# Designing an antibody Fv against ribonuclease P protein

The target is the ribonuclease P protein component from a Bacteroidales bacterium: MDFGFPKHEKVCFKKDIDALLESGDVVFRYPLRVLYRNNTGSECHRALFTVPKKSFKRAVVRNLLKRRMREAYRHLKHLLGGEPFCDLMFIYVAKEIKDYGSIFSKMGEILVKIAGSGTKGNDLPAADAAEVL

The starting Fv, numbered sequentially along each chain: VH: DVQLQESGPSLVKPSQTLSLTCSVTGDSISDGFWSWIRKFPGNRLEYMGFVFNEERPGYNPSLKSRISITRDTSKNQYYLDLNSVTTEDTATYYCANLDLDYWGQGTLVTVSA VL: DIVLTQSPATLSVTPGNSVSLSCRASQSISDDLHWYQQKSHESPRLLIKYASTRVSGIPSRFSGSGSGTDFTLSINSVETEDFGMYFCQQSKKTLKTFGGGTKLEIK

Here is the predicted structure of the unmutated complex.
């Protein structure tokens, strides 16, 4: 299982971000809000992570929270399965700093819900070593 | 405790631009999504759109050609501009947060010659 | 667009009786359905989020159920303060939509 998060798995084009904002689907599990949509032209799921600047004025804190979200996603993204691939925008909405375990747990709930609603053409992949833990 | 308050004119002439301000206290508008909703005579609610921390808002497609939602974080205010109004734009206009659990009091805007 | 159809349009009830309000979605929205109350001259008030989760401070006589396309708001033993408009709202899409409303009025 690949836990990497390479550049081609990142949403970076303004056009794709605009599409998420205008027509995306939403999943909310405090402290995370996720916008997502199918991406029929991509070879993989792609993700973007945002932390509000006004809630966290220090860049080191924002980078910590982004890193926690990225790390959780890297380990849990397999829950999305294969096609159809989607673009995802993760938004941190809490005003306090949540620990990694809390973020990991909610990320898992979100990704399972996304896989079950609009991105699956088949059943989710069988559980693997990451899910057993 | 978040509070939102709409302000602006109560009467606008057809073909003009309807401009409203939402003043927010108890939270920063630079965090999250901030919405405009309207309620027509006859009790129909319409979600108009939102502004987010990014450069672009999200708009209801039926309004996309005439709507602009912007913000001024230094004043903790966000704005609705609706161009080329007709009498069918007469409604009570609300500002609200994204989850729609905090609403302003609403302001009635009548479009009339 | 996701269309939400509420029924009935008007529901007359004697205080103390129980009622159920229906909201039907044009496509599956999972549990991304919310219920609001709006009394005369007031802003909408969120009652139930995510189909069945009562918001803090909302009386226990309000409950929500359903998933997918069919949703119900139940009010056990209606009180006089409960009369007004009730709206459902979906958050499955970034473009939120509302039902047409049910007016709850005294019989």
């Amino acid at each position: 299982m690949d836990f990497g998060f390479p550049k081609h798995e990142k949403v970076c084009f303004k056009k794709d971000i605009d599409a998420l904002l205008e027509s995306g689907d939403v999943v909310f599990r405090y402290p995370l809000r996720v916008l997502y949509r199918n991406n029929t032209g991509s070879e993989c799921h792609r993700a973007l992570f945002t932390v509000p600047k006004k809630s966290f004025k220090r860049a080191v804190v924002r980078n910590l929270l982004k890193r926690r979200m990225r790390e959780a996603y890297r380990h849990l993204k397999h829950l999305l399965g294969g096609e159809p691939f989607c673009d995802l925008m993760f938004i941190y909405v809490a005003k306090e700093i949540k620990d990694y375990g809390s973020i990991f747990s909610k990320m898992g709930e979100i990704l399972v819900k996304i896989a079950g609603s609009g991105t699956k053409g088949n059943d989710l992949p069988a559980a693997d070593a990451a899910e057993v833990l | 405790d978040v509070q939102l308050q709409e302000s602006g004119p109560s009467l606008v002439k057809p073909s003009q631009t309807l401009s409203l301000t939402c003043s927010v206290t108890g939270d920063s508008i630079s965090d999250g999504f901030w919405s405009w909703i309207r309620k027509f005579p006859g009790n129909r609610l319409e979600y108009m759109g939102f502004v987010f921390n990014e450069e672009r808002p999200g708009y209801n497609p039926s309004l996309k050609s005439r709507i602009s939602i912007t913000r001024d974080t230094s004043k903790n205010q966000y704005y609705l501009d609706l161009n080329s109004v007709t009498t069918e734009d007469t409604a009570t206009y609300y500002c609200a947060n994204l989850d729609l659990d905090y609403w302003g009091q609403g302001t009635l805007v009548t479009v009339s010659a | 667009d996701i269309v939400l159809t509420q029924s009935p349009a008007t529901l007359s009830v004697t205080p103390g009786n129980s009622v159920s309000l229906s909201c039907r979605a044009s496509q599956s929205i999972s549990d991304d359905l919310h219920w609001y109350q709006q009394k005369s001259h007031e802003s909408p008030r969120l009652l139930i989020k995510y189909a069945s989760t009562r918001v803090s401070g909302i009386p226990s006589r309000f409950s929500g159920s359903g998933s997918g396309t069919d949703f119900t708001l139940s009010i056990n033993s209606v009180e006089t303060e409960d009369f007004g408009m009730y709206f459902c709202q979906q958050s499955k899409k970034t473009l939120k939509t509302f039902g047409g409303g049910t007016k709850l009025e005294i019989k």

Every structure and every effect on binding described here is computed rather than measured.

## 1. Heavy 52 and 55

What happens on changing heavy phenylalanine 52 to aspartate and glutamate 55 to methionine? In CDR-H2, Phe52 rests on target Met89 and Ile91, while Glu55 grazes target Lys14.

Prediction: The pair is severely damaging. No reliable pose emerges. A charge beside hydrophobic residues may be costly, but neither mutation is tested alone.

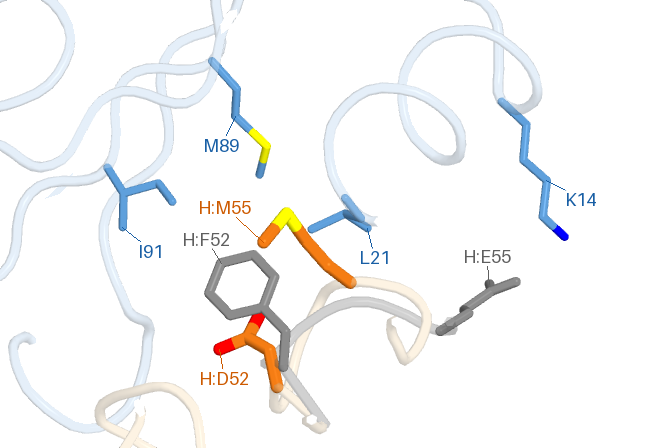
Heavy phenylalanine 52 to aspartate and glutamate 55 to methionine, overlaid on the earlier pose near target Lys14, Met89 and Ile91, with old side chains gray, new ones orange and target residues blue. Throughout, dashed lines are the polar contacts of just the one model drawn; only those that persist from model to model count as bonds in the text.

## 2. Heavy 50 and 99, light 92

What about heavy phenylalanine 50 to valine, heavy aspartate 99 to glutamine and light lysine 92 to asparagine? Phe50 covers target Leu21, Asp99 pairs with target Arg33, and Lys92 hydrogen-bonds to target Val26 and Tyr36.

Prediction: This variant ranks far lower. Its placement is uncertain; reduced hydrophobic bulk and lost charges could each contribute.

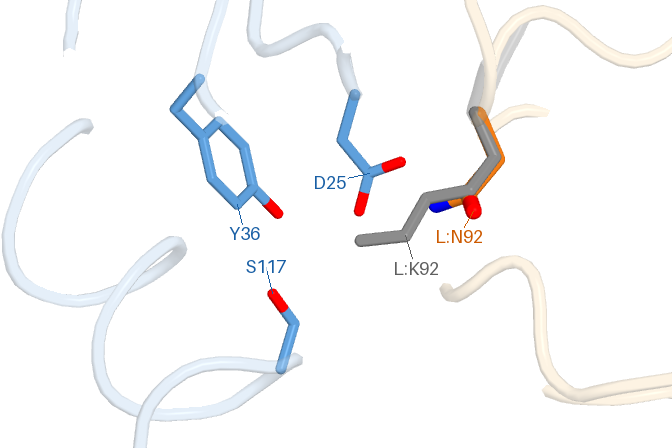
Light lysine 92 to asparagine, overlaid on the earlier pose near target Asp25 and Tyr36.

## 3. Heavy 52

How does heavy phenylalanine 52 to leucine fare, replacing the ring against target Met89 and Ile91?

Prediction: The modelled interface improves, making this the template, the design that receives further mutations. Leu52 only brushes target Leu21, and heavy Asp31 leaves target Pro52, so the contacts do not explain the gain.

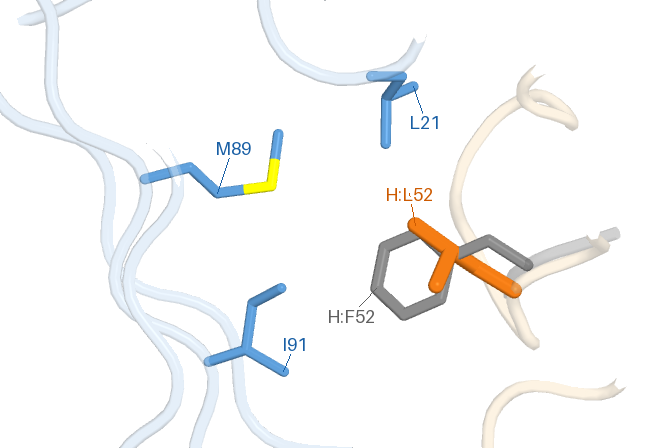
Heavy phenylalanine 52 to leucine, near target Leu21, Met89 and Ile91.

## 4. Heavy 31

What follows from heavy aspartate 31 to glutamate? This CDR-H1 residue lies against target Lys54 and Ser55 and pairs with target Lys95.

Prediction: The mutation is predicted to impair binding. Glu31 meets target Val93 instead, suggesting that extra length misplaces the charge.

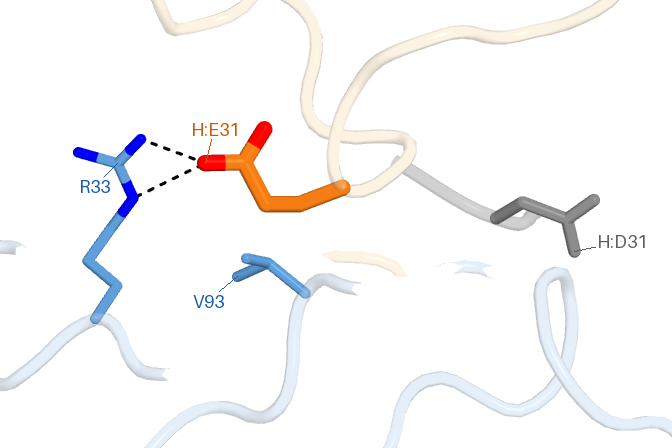
Heavy aspartate 31 to glutamate near target Arg33 and Val93, with the old binder overlaid on the new pose.

## 5. Heavy 56, light 30 and 92

Consider heavy arginine 56 to lysine, light serine 30 to glycine and light lysine 92 to isoleucine. Arg56 skims target Leu21, Ser30 skims target Lys113, and Lys92 bonds to target Val26 and Tyr36. What results?

Prediction: The variant ranks much lower, with no trustworthy pose. Replacing Lys92 is a suspect shared with variant 2, though unproven.

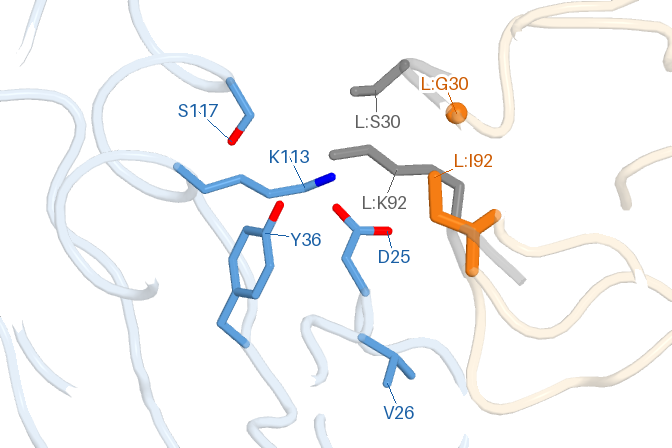
Light lysine 92 to isoleucine and serine 30 to glycine, near target Val26, Tyr36 and Lys113.

## 6. Heavy 52, light 91 and 93

What of heavy leucine 52 to isoleucine, light serine 91 to glutamine and light lysine 93 to leucine? Leu52 and Ser91 graze target Leu21 and Val26 respectively; Lys93 forms a salt bridge with target Asp25.

Prediction: Binding is predicted to diminish sharply. The complex cannot be modelled confidently, and removing the salt bridge may be only part of the cause.

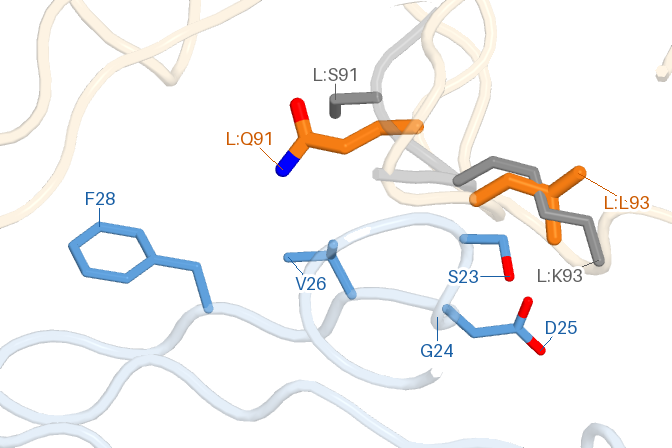
Light lysine 93 to leucine and serine 91 to glutamine, near target Asp25 and Val26.

## 7. Heavy 58

How does heavy glycine 58 to leucine compare? Gly58, in CDR-H2, makes marginal contact with target Leu21.

Prediction: It is highly damaging. No dependable pose is found, perhaps because leucine lacks room or the loop needs glycine's flexibility.

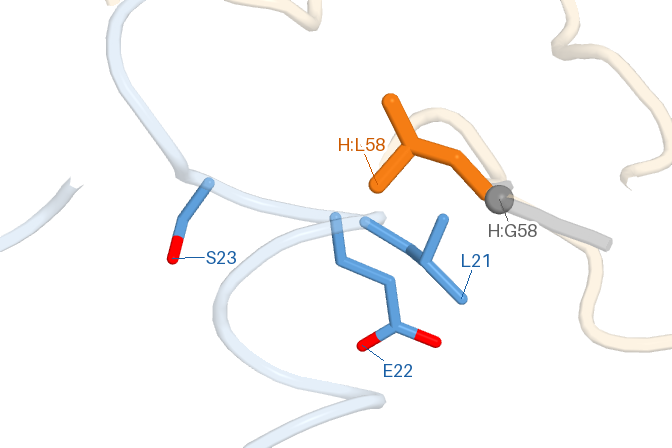
Heavy glycine 58 to leucine, overlaid on the earlier pose near target Leu21 and Glu22.

## 8. Heavy 56, light 94

What comes of heavy arginine 56 to tyrosine with light threonine 94 to valine? Arg56 skims target Leu21. Thr94, in CDR-L3, hydrogen-bonds to the target backbone from Leu21 to Gly24 and touches target Val26 and Leu35.

Prediction: The pair is advantageous and enters the template. Tyr56 covers target Ile17, Leu21 and Met89. Val94 gives up the hydroxyl's bonds but keeps the backbone bond to Gly24 and contact with Val26 and Leu35. Both plausibly suit this hydrophobic surface, although their contributions cannot be separated.

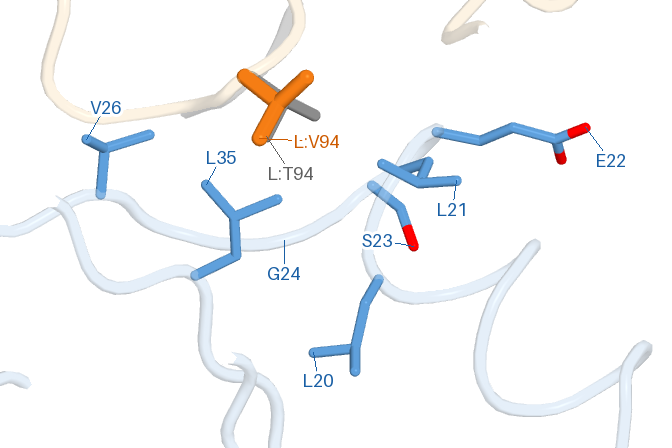
Light threonine 94 to valine, near target Leu21, Gly24, Val26 and Leu35.

## 9. Heavy 56

What does heavy tyrosine 56 to histidine do to the ring lying across target Ile17, Leu21 and Met89?

Prediction: The modelled interface deteriorates. His56 retains only Leu21, so the smaller, more polar ring probably buries less hydrophobic surface.

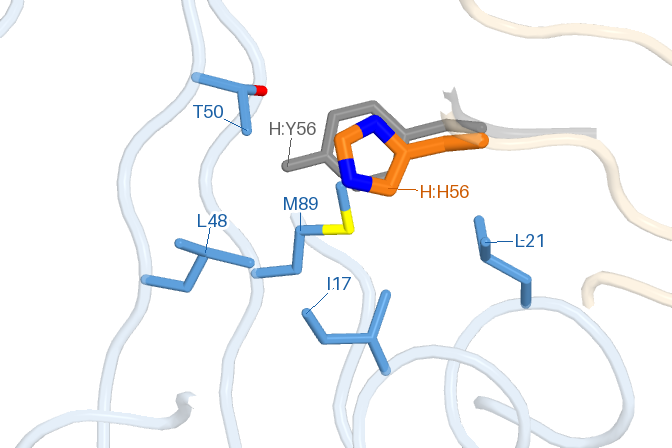
Heavy tyrosine 56 to histidine, near target Ile17, Leu21 and Met89.

## 10. Light 30

In CDR-L1, Ser30 now hydrogen-bonds to target Lys113. How does light serine 30 to glutamate fare?

Prediction: It is tolerated, ranking about level, and the template stays. Glu30 forms a salt bridge with Lys113 and a hydrogen bond to target Ser117, whose benefits may be offset by desolvating the charge.

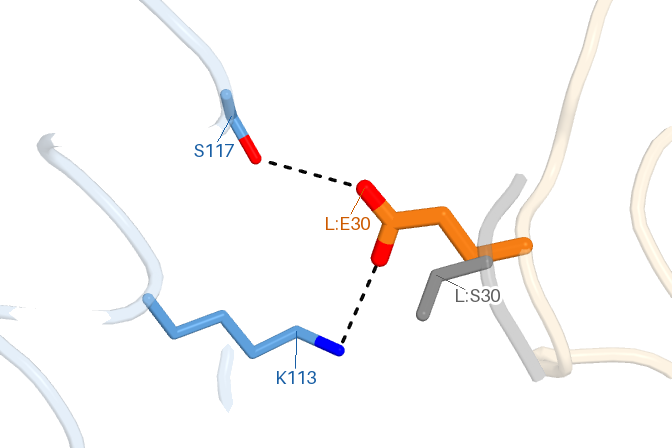
Light serine 30 to glutamate, near target Lys113 and Ser117.

## 11. Light 93

What is the effect of light lysine 93 to threonine, at the residue paired with target Asp25?

Prediction: The variant ranks lower. Short, neutral Thr93 merely brushes target Gly24, Asp25 and Val26, making the missing salt bridge the likely cause.

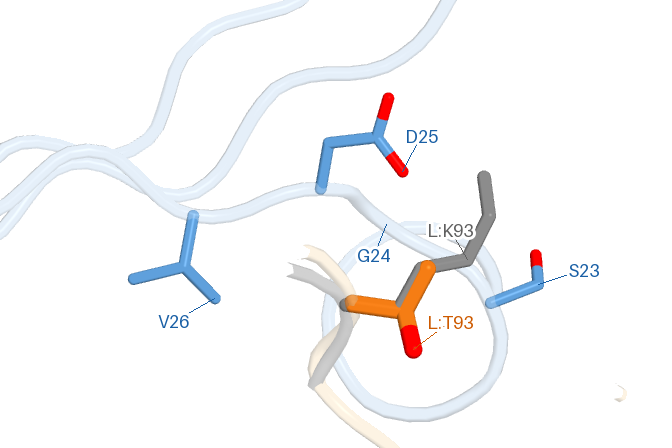
Light lysine 93 to threonine, near target Gly24, Asp25 and Val26.

## 12. Heavy 52

Leu52 now sits against target Ile91. What happens with heavy leucine 52 to phenylalanine, the starting residue?

Prediction: The modelled interface deteriorates greatly. Phe52 only grazes target Thr50, and heavy Phe33 loses target Pro52 and Val93. The ring apparently fits poorly in this arrangement.

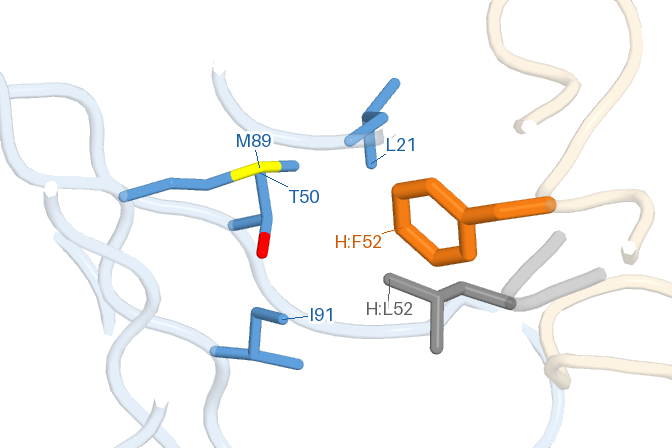
Heavy leucine 52 to phenylalanine, near target Thr50 and Ile91.

## 13. Heavy 29

Does heavy isoleucine 29 to leucine matter, given that this CDR-H1 residue scarcely reaches target Lys95?

Prediction: It is predicted to boost binding and joins the template. Leu29 makes the same faint contact, leaving the gain unexplained; an effect on loop shape is possible.

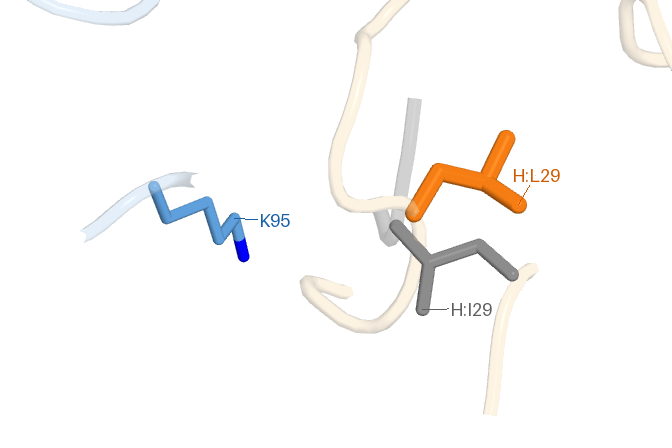
Heavy isoleucine 29 to leucine, near target Lys95.

## 14. Heavy 30 and 33

What about heavy serine 30 to aspartate with phenylalanine 33 to isoleucine? Ser30 skims target Lys95, while Phe33 rests on target Pro52 and Ile91.

Prediction: The ranking is essentially unchanged, and neither mutation is kept. Asp30 still skims Lys95, and Ile33 only brushes target Arg33 and Ile91. New contact between light Val94 and target Leu21 might compensate.

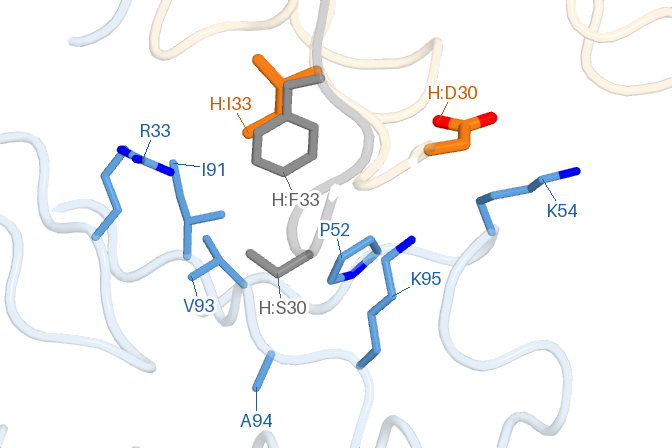
Heavy serine 30 to aspartate and phenylalanine 33 to isoleucine, near target Pro52, Ile91 and Lys95.

## 15. Heavy 52 and 98, light 30

How do heavy leucine 52 to phenylalanine, heavy leucine 98 to glutamate and light serine 30 to aspartate combine? Leu52 contacts target Ile91, Leu98 in CDR-H3 leans on target Arg33, and Ser30 grazes target Lys113.

Prediction: The variant ranks higher and becomes the template. The pose shifts: Phe52 covers target Leu21, Met89 and Ile91, Glu98 pairs with Arg33, and Asp30 with Lys113. Heavy Asp27 switches from target Lys95 to Lys54. No single mutation earns the credit, but the contrast with variant 12 suggests that the ring's value depends on its surroundings.

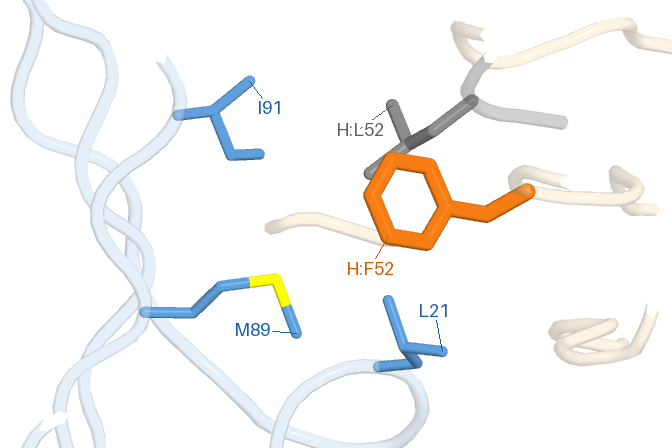
Heavy leucine 52 to phenylalanine, near target Leu21, Met89 and Ile91.

## 16. Heavy 33

What does heavy phenylalanine 33 to tyrosine do, adding a hydroxyl to a ring now touching target Leu21 and Ile91?

Prediction: It is predicted to impair binding severely. The pose moves, Tyr33 trades Leu21 for target Arg33, and heavy Asp27 and Asp31 lose bonds to target Lys54 and Lys53 respectively. The hydroxyl may be hard to accommodate here.

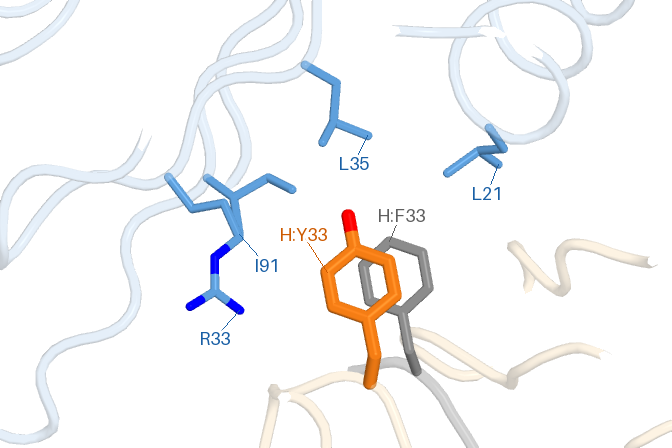
Heavy phenylalanine 33 to tyrosine, near target Leu21, Arg33 and Ile91.

## 17. Light 95

How does light leucine 95 to methionine fare where CDR-L3 meets target Glu22?

Prediction: The variant ranks lower and is set aside. Met95 still touches Glu22, but heavy Phe52 loses target Leu21 and heavy Tyr56 loses target Lys14, suggesting an indirect cost.

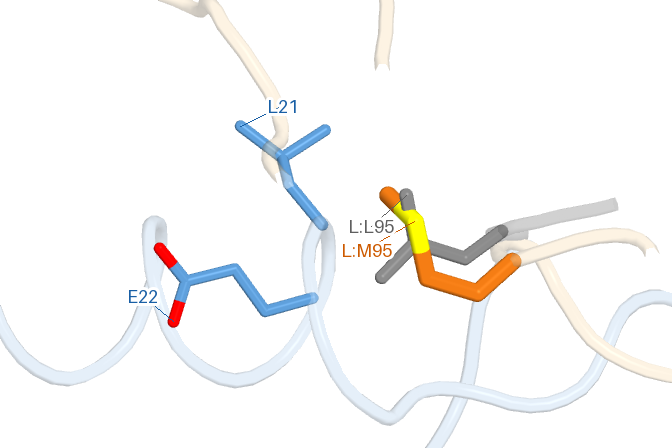
Light leucine 95 to methionine, near target Leu21 and Glu22.

## What this target wants

The best design is variant 15, which ranks far above the start and has a confidently predicted interface. It carries heavy Leu29, Tyr56 and Glu98 and light Asp30 and Val94, with heavy Phe52 restored.

Its sequence: VH: DVQLQESGPSLVKPSQTLSLTCSVTGDSLSDGFWSWIRKFPGNRLEYMGFVFNEEYPGYNPSLKSRISITRDTSKNQYYLDLNSVTTEDTATYYCANEDLDYWGQGTLVTVSA VL: DIVLTQSPATLSVTPGNSVSLSCRASQSIDDDLHWYQQKSHESPRLLIKYASTRVSGIPSRFSGSGSGTDFTLSINSVETEDFGMYFCQQSKKVLKTFGGGTKLEIK

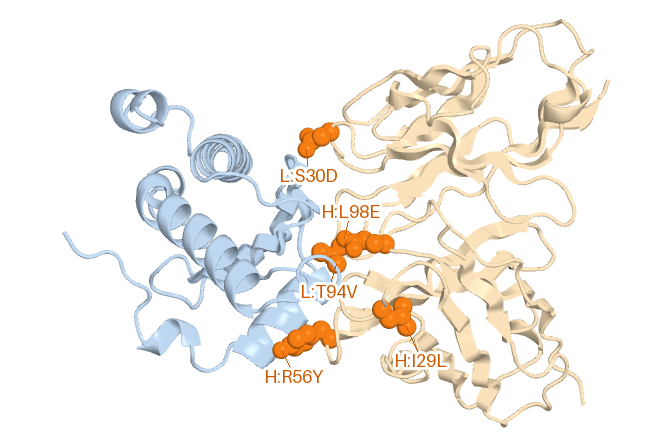
The final complex, with the target pale blue, the binder pale orange and side chains that differ from the start as orange spheres.

The predictions favor a hydrophobic center. Heavy Phe33, Phe50, Phe52 and Tyr56 cover the target patch of Ile17, Leu21, Met89 and Ile91, while light Val94 meets target Leu21, Val26 and Leu35. At heavy 52, the choice between leucine and phenylalanine depends on context; at heavy 29, leucine is preferred.

Around that center, they favor complementary charges: heavy Asp27 and Asp31 at the target's Lys53–Lys54 loop, heavy Glu98 and Asp99 at target Arg33, light Asp30 at target Lys113 and light Lys93 at target Asp25. Light Lys92 and Val94 add backbone hydrogen bonds to target Val26 and Gly24. Several of these positions were never tested individually, and an added salt bridge does not guarantee a gain.

The models argue most strongly against leucine at heavy 58 and tyrosine at heavy 33, and also against glutamate at heavy 31, histidine at heavy 56, threonine at light 93 and methionine at light 95.